# Side-chain changes in a minibinder against a cyclic nucleotide-binding domain protein

The surface covered by the binder spanned helices, strands and loops of a cyclic nucleotide-binding domain protein from Eubacteriales, and it mixed hydrophobic, polar and charged side chains. The binder was a 63-residue miniprotein with three helices.

Target sequence: MKPEYAMLQSTALFHGVEEQDREAIINCLNSGVREYSKNQIVLLAGEPVEWIGVVLSGRVQVVREDLFGGRSIVAEFSAGEIFGESLACAQIRQSPVSVIASTDCRVMRLSAEKLLSPCPAMCGHHATLLRNMMHLLAEKNVYLNRKMEILSQKSTRDKVLAYLGEQARRQGTMEPVIPFSREELADFLCVNRSALSKELGRMQQEQLIRFHRNRFILNPDKLQE

Starting binder sequence: GPSRAERIERFRSMHRYYAPEMGISAKLRRLFEEAIDNLAEDPDKDPADLENLANFFVAEFLF

Predicted starting complex, target first:
């Protein structure tokens, strides 16, 4: 088995695909391996997205370009990671982003069409691949629902309370520990860092919460008011 | 550079163009519109908040 095929086992898409089936599935789906030098375009904004990318070596960056020429790096993918699956499965005809090699890299292209409508040569294990894709997309949908419930809150206070309430429920405690620094939390809540810090101070002064580093203590008696 | 109003309208247009094609539910589309509206209603909010929301949309909804 080619070394690059063994790497695919570590991807979420190929989870639970047995070794004896892996090469046949890959040979059916594989639309080619491309090599890129640093800064070469892997996918150009405006092009159709007809394949799912697998990084075999190196790194790629997803770049959003606004109307005024500004650029943001919005994601990066390393060896063993896949990208573009949502756009490819949705058959998006105009990519909203470019993908650029951030190092010398090799990318395998997997046909989205063949993944979604496999030829008769695909073995019965194709169902595992589809189940993994559905699981990946479903997990993304659940995450988006949760985050948007928080981000749609009007005030910084309400966003903080919604986030901490979710963490308390997930962790089963009124003293959740969060996985964010203050800057990361501000970014996650899409609020100004200074405004977040001021609001946390006010909430503590009002005895709604206490906090130290990443540990928060919610005061349920005060929060019911 | 682009004005705050132009940045907001660009983000809103991008969301409205792609969300239906990605099969994003009507509920999620309303929540995203509400988040954009909250940012638009406060002209003193940091431009970085708009960029974070746009990058979140691209990274999480589209990629």
């Amino acid at each position: 088995m080619k070394p690059e095929y063994a790497m695919l086992q570590s991807t979420a898409l190929f989870h639970g695909v047995e070794e004896q089936d892996r090469e046949a599935i890959i040979n059916c789906l594989n639309s080619g391996v491309r090599e890129y030098s640093k800064n070469q375009i892997v996918l150009l904004a405006g092009e159709p997205v007809e394949w799912i990318g697998v990084v075999l070596s190196g790194r790629v960056q997803v770049v959003r370009e606004d109307l005024f020429g500004g650029r943001s790096i919005v994601a990066e993918f390393s060896a063993g990671e896949i990208f573009g699956e949502s756009l490819a499965c949705a058959q998006i005809r105009q990519s909203p982003v470019s993908v650029i090699a951030s190092t010398d890299c090799r990318v395998m292209r997997l046909s989205a069409e063949k993944l979604l409508s496999p030829c008769p040569a695909m073995c019965g294990h194709h169902a595992t691949l589809l189940r993994n894709m559905m699981h990946l997309l479903a997990e993304k949908n659940v995450y988006l629902n949760r985050k948007m419930e928080i981000l749609s809150q009007k005030s910084t206070r309400d966003k903080v309370l919604a986030y901490l309430g979710e963490q308390a429920r997930r962790q089963g405690t009124m003293e959740p520990v969060i996985p964010f620094s203050r800057e990361e939390l501000a970014d996650f809540l899409c609020v100004n860092r200074s405004a977040l810090s001021k609001e946390l101070g006010r909430m503590q002064q009002e005895q709604l919460i206490r906090f130290h580093r990443n540990r928060f203590i919610l005061n349920p008696d005060k929060l019911q008011e | 550079g682009p004005s705050r109003a132009e940045r907001i309208e660009r983000f809103r247009s991008m969301h409205r163009y792609y969300a239906p094609e990605m099969g994003i539910s009507a509920k999620l589309r309303r929540l995203f519109e509400e988040a954009i509206d909250n940012l638009a209603e406060d002209p003193d909010k940091d431009p970085a908040d708009l960029e974070n929301l746009a990058n979140f949309f691209v990274a999480e909804f589209l990629f």

All structures and effects on binding were estimated by computation and would have to be confirmed by experiment. Each mutant was compared with its parent, the best design up to that point. Changes were made only in the binder, and target residues are identified as such.

## F to D at position 61

This change replaced F61 in helix 3, whose contacts were unknown because the starting design could not be placed reliably on the target. Adding the aspartate was predicted to weaken binding. The mutant also lacked a reliable placement, so no contacts explained the result, and the starting design remained the parent.

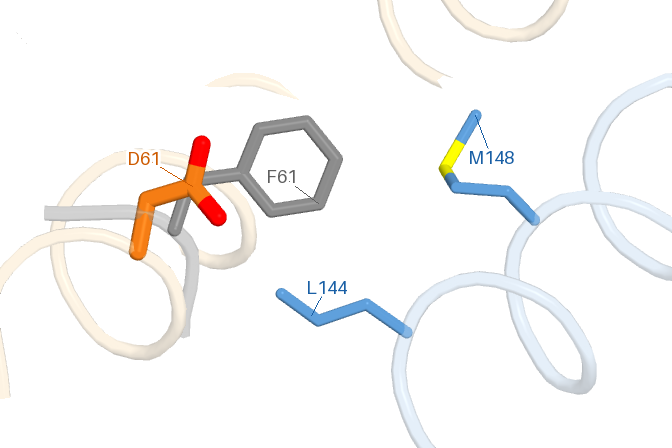
F to D at position 61 near target L144 and M148, with the old side chain gray, the new one orange and target residues blue. Only one of the repeated predictions is pictured each time, with dashes for its possible hydrogen bonds; some don't hold up in repeat predictions, and the text doesn't count them.

## R to Y at position 4 and F to M at position 32

Neither R4 in helix 1 nor F32 in helix 2 had assignable contacts in the parent. The double mutant registered a large predicted improvement and became the parent. M32 packed against target M148, whereas Y4 made no consistent contact. Flexible methionine may have fitted where a rigid ring did not, although neither change was tested alone.

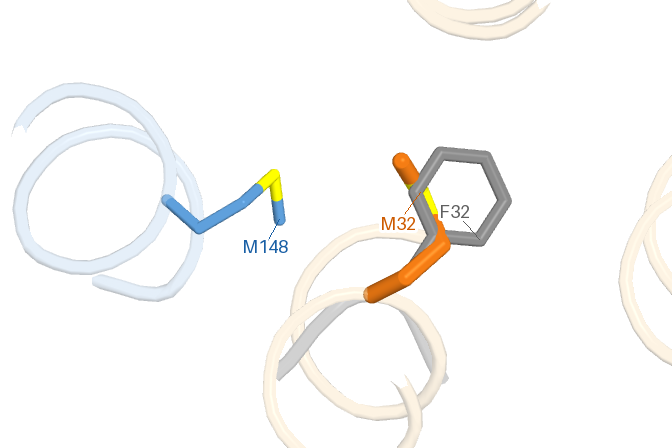
F to M at position 32, with target M148.

## L to I at position 53

L53 in helix 3 rested against target C190. What isoleucine did to predicted binding was to reduce it sharply, and leucine was retained. I53 only grazed target C190. The two side chains are isomers, so shape probably mattered: isoleucine branches nearer the backbone, which alters its packing and suits a helix less well.

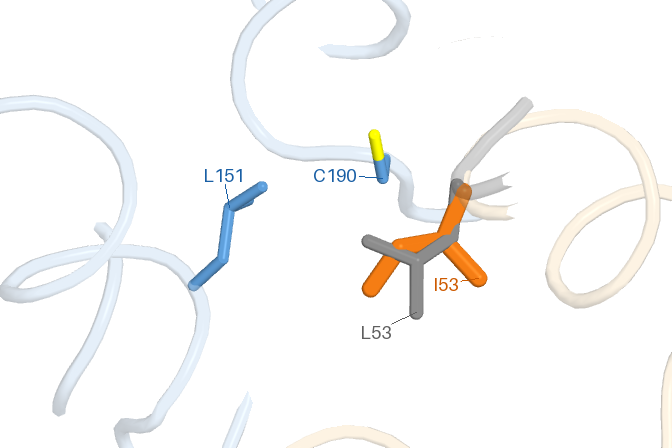
L to I at position 53, with target L151 and C190.

## M to Q at position 32 and N to Q at position 38

In helix 2, M32 contacted target M148, while N38 hydrogen-bonded to the backbone of target S152 and Q153 and lay against target K154. The computed consequence for complex formation was a large loss. The mutant had no dependable binding geometry and was dropped. A polar amide may have suited the methionine contact poorly, or the longer Q38 may have overshot its backbone partners.

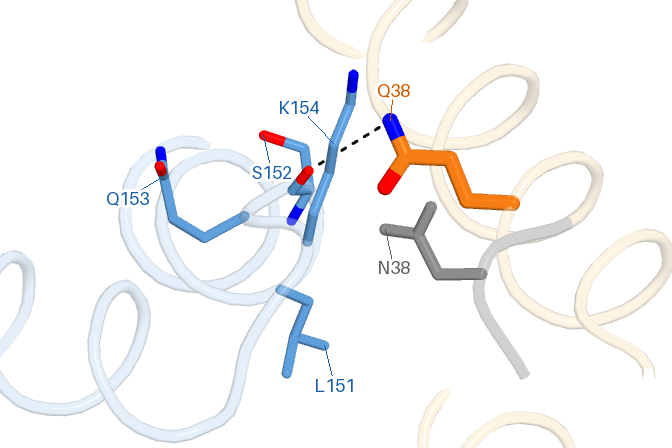
N to Q at position 38, with target L151, S152, Q153 and K154.

## D to E at position 49 and F to R at position 61

In helix 3, D49 touched target C190 and V191 and hydrogen-bonded to the backbone of target N192, while F61 covered target L144 and M148. Owing to these changes, the modelled complex weakened greatly, and the parent was kept. No new contacts could be assigned. A charge on a hydrophobic patch was a plausible cause, consistent with the earlier aspartate at position 61, but E49 may have contributed.

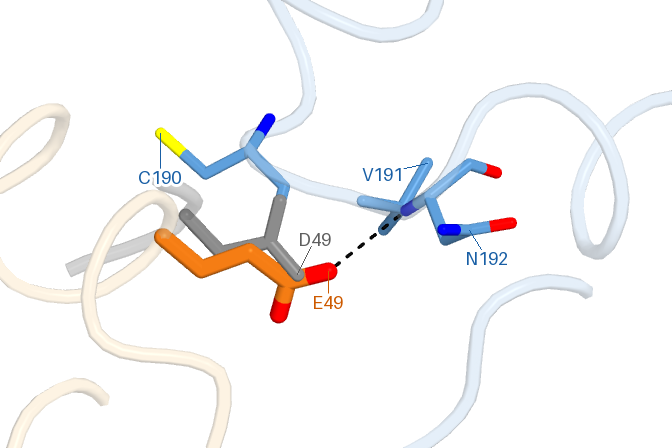
D to E at position 49, with target C190, V191 and N192.

## F to L at position 63

The terminal F63 nestled among target V62, F77, F83, G84, L87, V97 and V99. With leucine in place, predicted binding was roughly maintained, and the change was not carried forward. L63 touched target V62, its backbone hydrogen-bonded to target S86 and K140, and binder V58 gained contact with target V74. These interactions may have offset the lost aromatic packing.

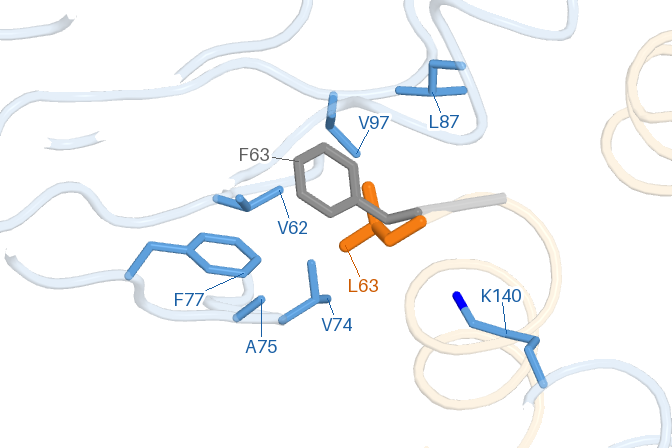
F to L at position 63, with target V62, V74, F77, L87, V97 and K140.

## N to I at position 52

N52 in helix 3 hydrogen-bonded to target D187 and touched target C190. Introducing isoleucine was predicted to loosen binding, so asparagine stayed. I52 still met target C190 but lost the hydrogen bond, and binder F56 exchanged contact with target L144 for target C190. The target carboxylate probably favored a neighbor able to donate a hydrogen bond.

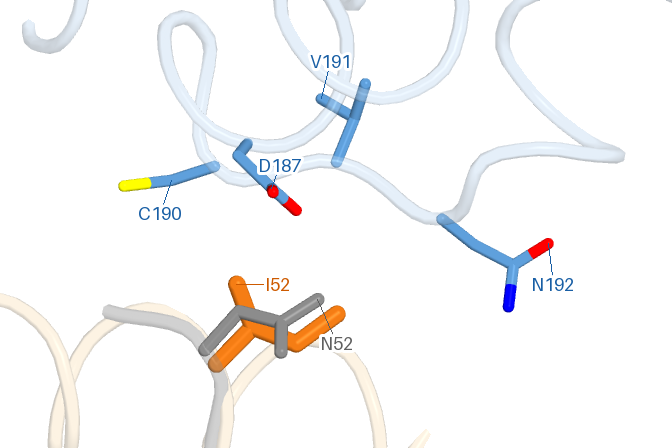
N to I at position 52, with target D187, C190, V191 and N192.

## Y to V at position 18

Y18 in helix 1 lay against target P96 and hydrogen-bonded to the backbone of target Q94. The valine mutant was a predicted regression from the parent and was set aside. V18 kept only the proline contact, while binder V58 gained target V74 and V97 and binder L62 gained target L87. This packing apparently could not make up for tyrosine's reach and hydroxyl group.

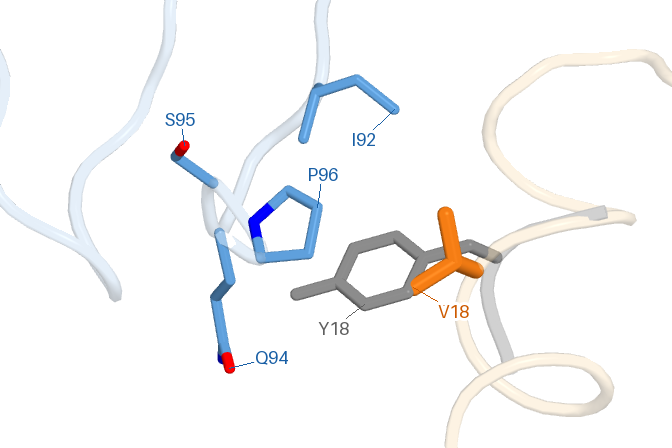
Y to V at position 18, with target I92, Q94, S95 and P96.

## L to T at position 31

L31 in helix 2 packed against M148, E149 and S152 on a target helix. The effect of threonine was to reduce predicted binding severely, and leucine was kept. The mutant had no trustworthy placement. Shorter and more polar, threonine probably could not cover the same surface, and it may also have destabilized the binder helix.

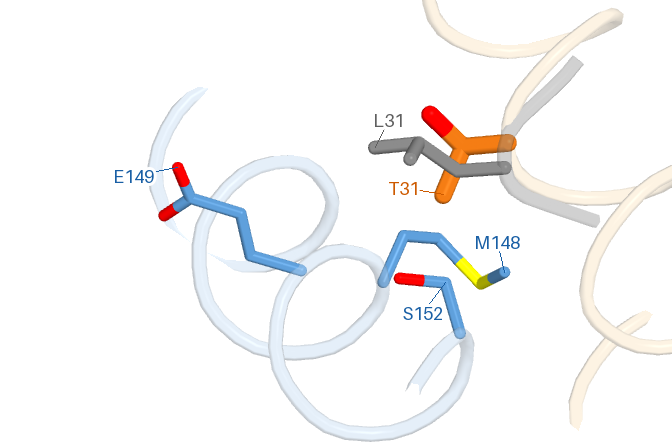
L to T at position 31, with target M148, E149 and S152.

## E to K at position 51

E51 in helix 3 formed a salt bridge with target R64, hydrogen-bonded to the backbone of target L67, and touched target L67, F68 and the like-charged D66. Reversing its charge had essentially no computed consequence for complex formation, and the parent stood. K51 merely brushed target S72, while binder N52 gained packing against target D187. Relief of repulsion from target D66 may have balanced the lost interactions.

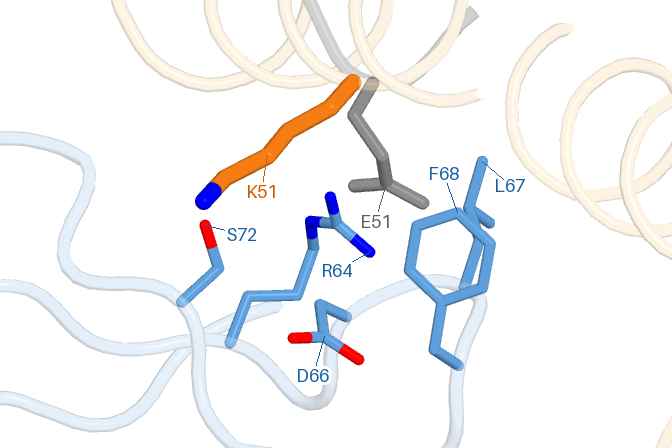
E to K at position 51, with target R64, D66, L67, F68 and S72.

## N to F at position 38 and N to W at position 52

N38 hydrogen-bonded to the backbone of target S152 and Q153, and N52 to target D187; they also touched target K154 and C190, respectively. Owing to the paired changes, the predicted complex weakened markedly, and neither was kept. The binder's position became uncertain. Bulky rings probably disrupted sites suited to small amides, although their separate effects were unresolved.

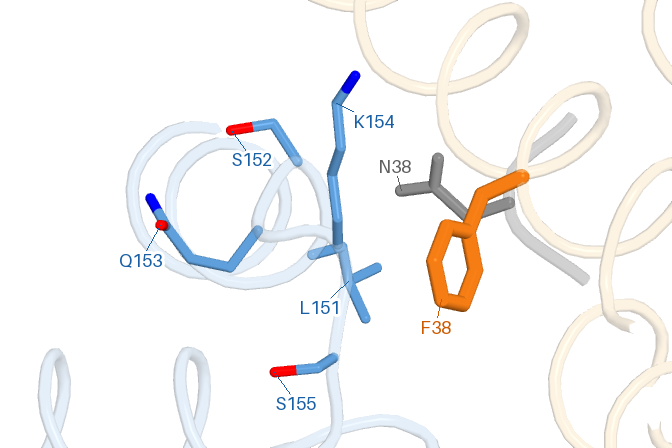
N to F at position 38, with target L151, S152, Q153, K154 and S155.

## E to M at position 34

E34 in helix 2 made only glancing contact with target S152. With methionine substituted, binding was expected to stay about the same, and the parent was unchanged. M34 packed more fully against that serine, and binder N52 gained packing against target D187. A hydrophobic contact with a small polar residue presumably offered little.

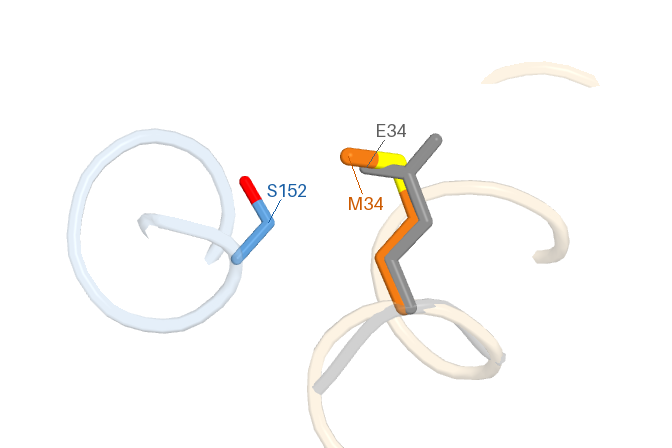
E to M at position 34, with target S152.

## F to W at position 56 and L to Y at position 62

In helix 3, F56 sat against target Y143, L144, K147, M148 and L151, and L62 against target P96. Adding both changes was predicted to make binding far weaker. No reliable complex emerged, and the mutant was discarded. Tryptophan may have been too large for the site around F56, but crowding by Y62 could not be excluded.

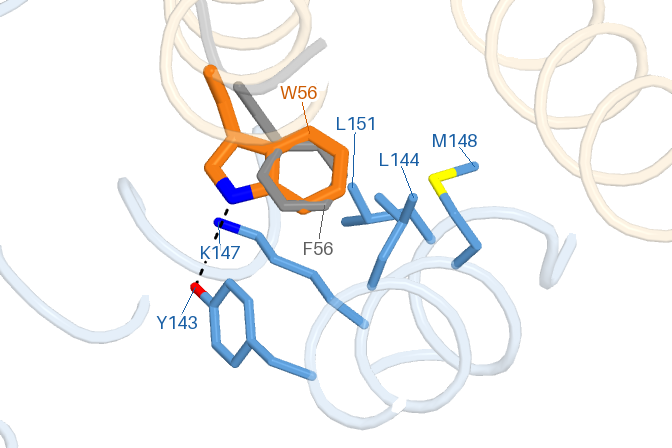
F to W at position 56, with target Y143, L144, K147, M148 and L151.

## R to G at position 7

R7 in helix 1 leaned on the target loop residues L67 and F68. The glycine mutant was a predicted improvement and became the parent. G7 scarcely reached the loop, but binder P2 and L50 gained contact with target F68 and binder A54 with target L67, while binder N55 lost target V74. Removing the long side chain may have let the loop settle closer against the binder.

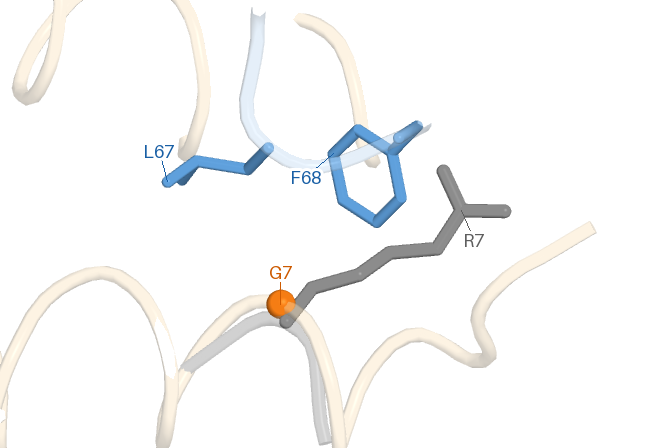
R to G at position 7, with target L67 and F68.

## F to R at position 11

F11 in helix 1 packed against target L67. What arginine did to modelled binding was to reduce it greatly, so phenylalanine remained. The mutant could not be positioned with confidence. A charged group was probably a poor partner for the target leucine, and the ring may also have supported the binder's fold.

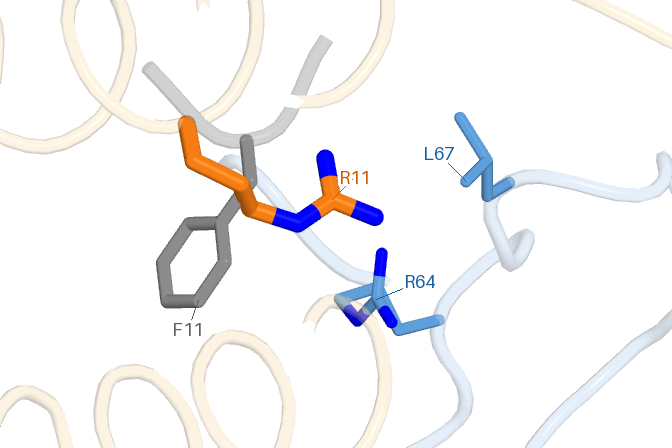
F to R at position 11, with target R64 and L67.

## F to H at position 11 and V to A at position 58

F11 contacted target L67, and V58 in helix 3 contacted target R64 and V74. The predicted consequence of changing both was a large loss, and the parent was retained. H11 still met target L67, but A58 only skimmed target R64, V74 and V97. Binder E51 gained packing with target L67 and F68, and binder N55 with target V74. Reduced hydrophobic burial at either changed position may have outweighed these additions.

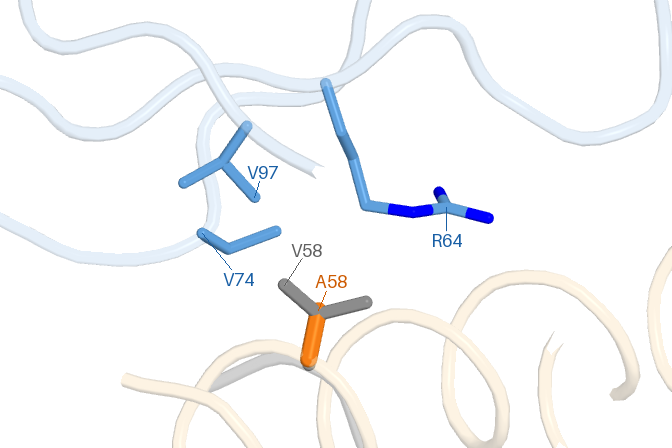
V to A at position 58, with target R64, V74 and V97.

## D to P at position 49

In this parent, D49 near the start of helix 3 hydrogen-bonded to the backbone of target N192. Owing to the proline, the modelled complex strengthened, and the mutant became the parent. P49 gave up the hydrogen bond and packed against target C190 and V191. Its nonpolar ring probably suited those residues, and proline is often tolerated in a helix's first turn.

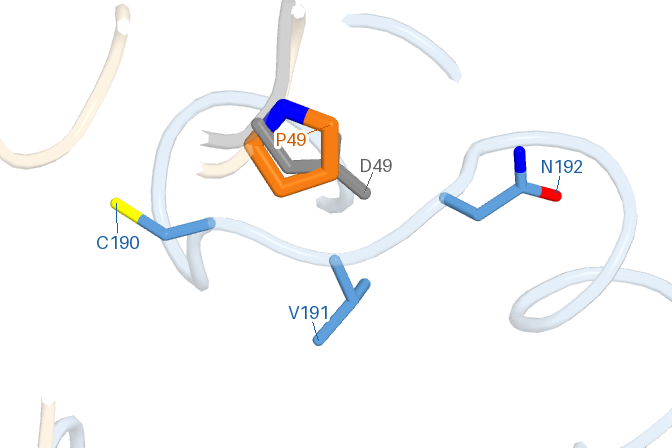
D to P at position 49, with target C190, V191 and N192.

## L to K at position 39 and L to I at position 50

L39 in helix 2 lightly touched target C190, and L50 in helix 3 packed against target L67 and F68. With both changes applied, predicted binding was much reduced, and neither was adopted. K39 and I50 made no lasting target contact. Binder R10 lost packing with target L67, and binder M22 with target S86 and L87, despite new contacts from binder E51 and N52. Either change may have shifted the helices against the target.

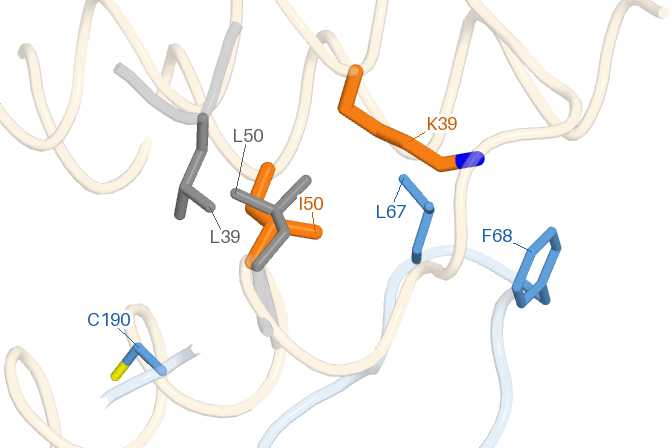
L to I at position 50 and L to K at position 39, with target L67, F68 and C190.

## The final design and the preferences of the target

The best design overall carried R to Y at position 4, R to G at position 7, F to M at position 32 and D to P at position 49. It was predicted to bind far better than the start, with a confidently modelled interface.

Final binder sequence: GPSYAEGIERFRSMHRYYAPEMGISAKLRRLMEEAIDNLAEDPDKDPAPLENLANFFVAEFLF

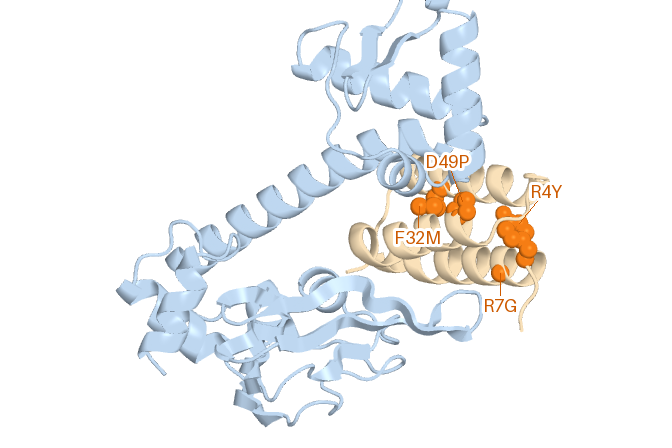
The final complex, with the target pale blue, the binder pale orange and side chains that differ from the start as orange spheres.

The predictions favored hydrophobic coverage of the target helix from Y143 to S152, supplied by binder L28, L31, M32, F56 and F61. At target L67 and F68, they favored binder F11 and L50, with glycine leaving room at position 7. Binder P49 and L53 suited the target loop around C190, and binder V58 lay on the target strands. The preferred polar contacts were hydrogen bonds from binder Y18 and N38 to the target backbone, together with asparagine at position 52, although its bond to target D187 did not appear in every model.

Binder positions 34, 51 and 63 tolerated the replacements tried, even where contacts were extensive. The predictions disfavored arginine at position 11, aspartate at 61, and side chains branched near the backbone at 18, 31, 52 and 53. Less certainly, because the changes came in pairs, they also disfavored glutamine at 32, lysine at 39, isoleucine at 50, alanine at 58 and added bulk at 38, 52, 56 and 62.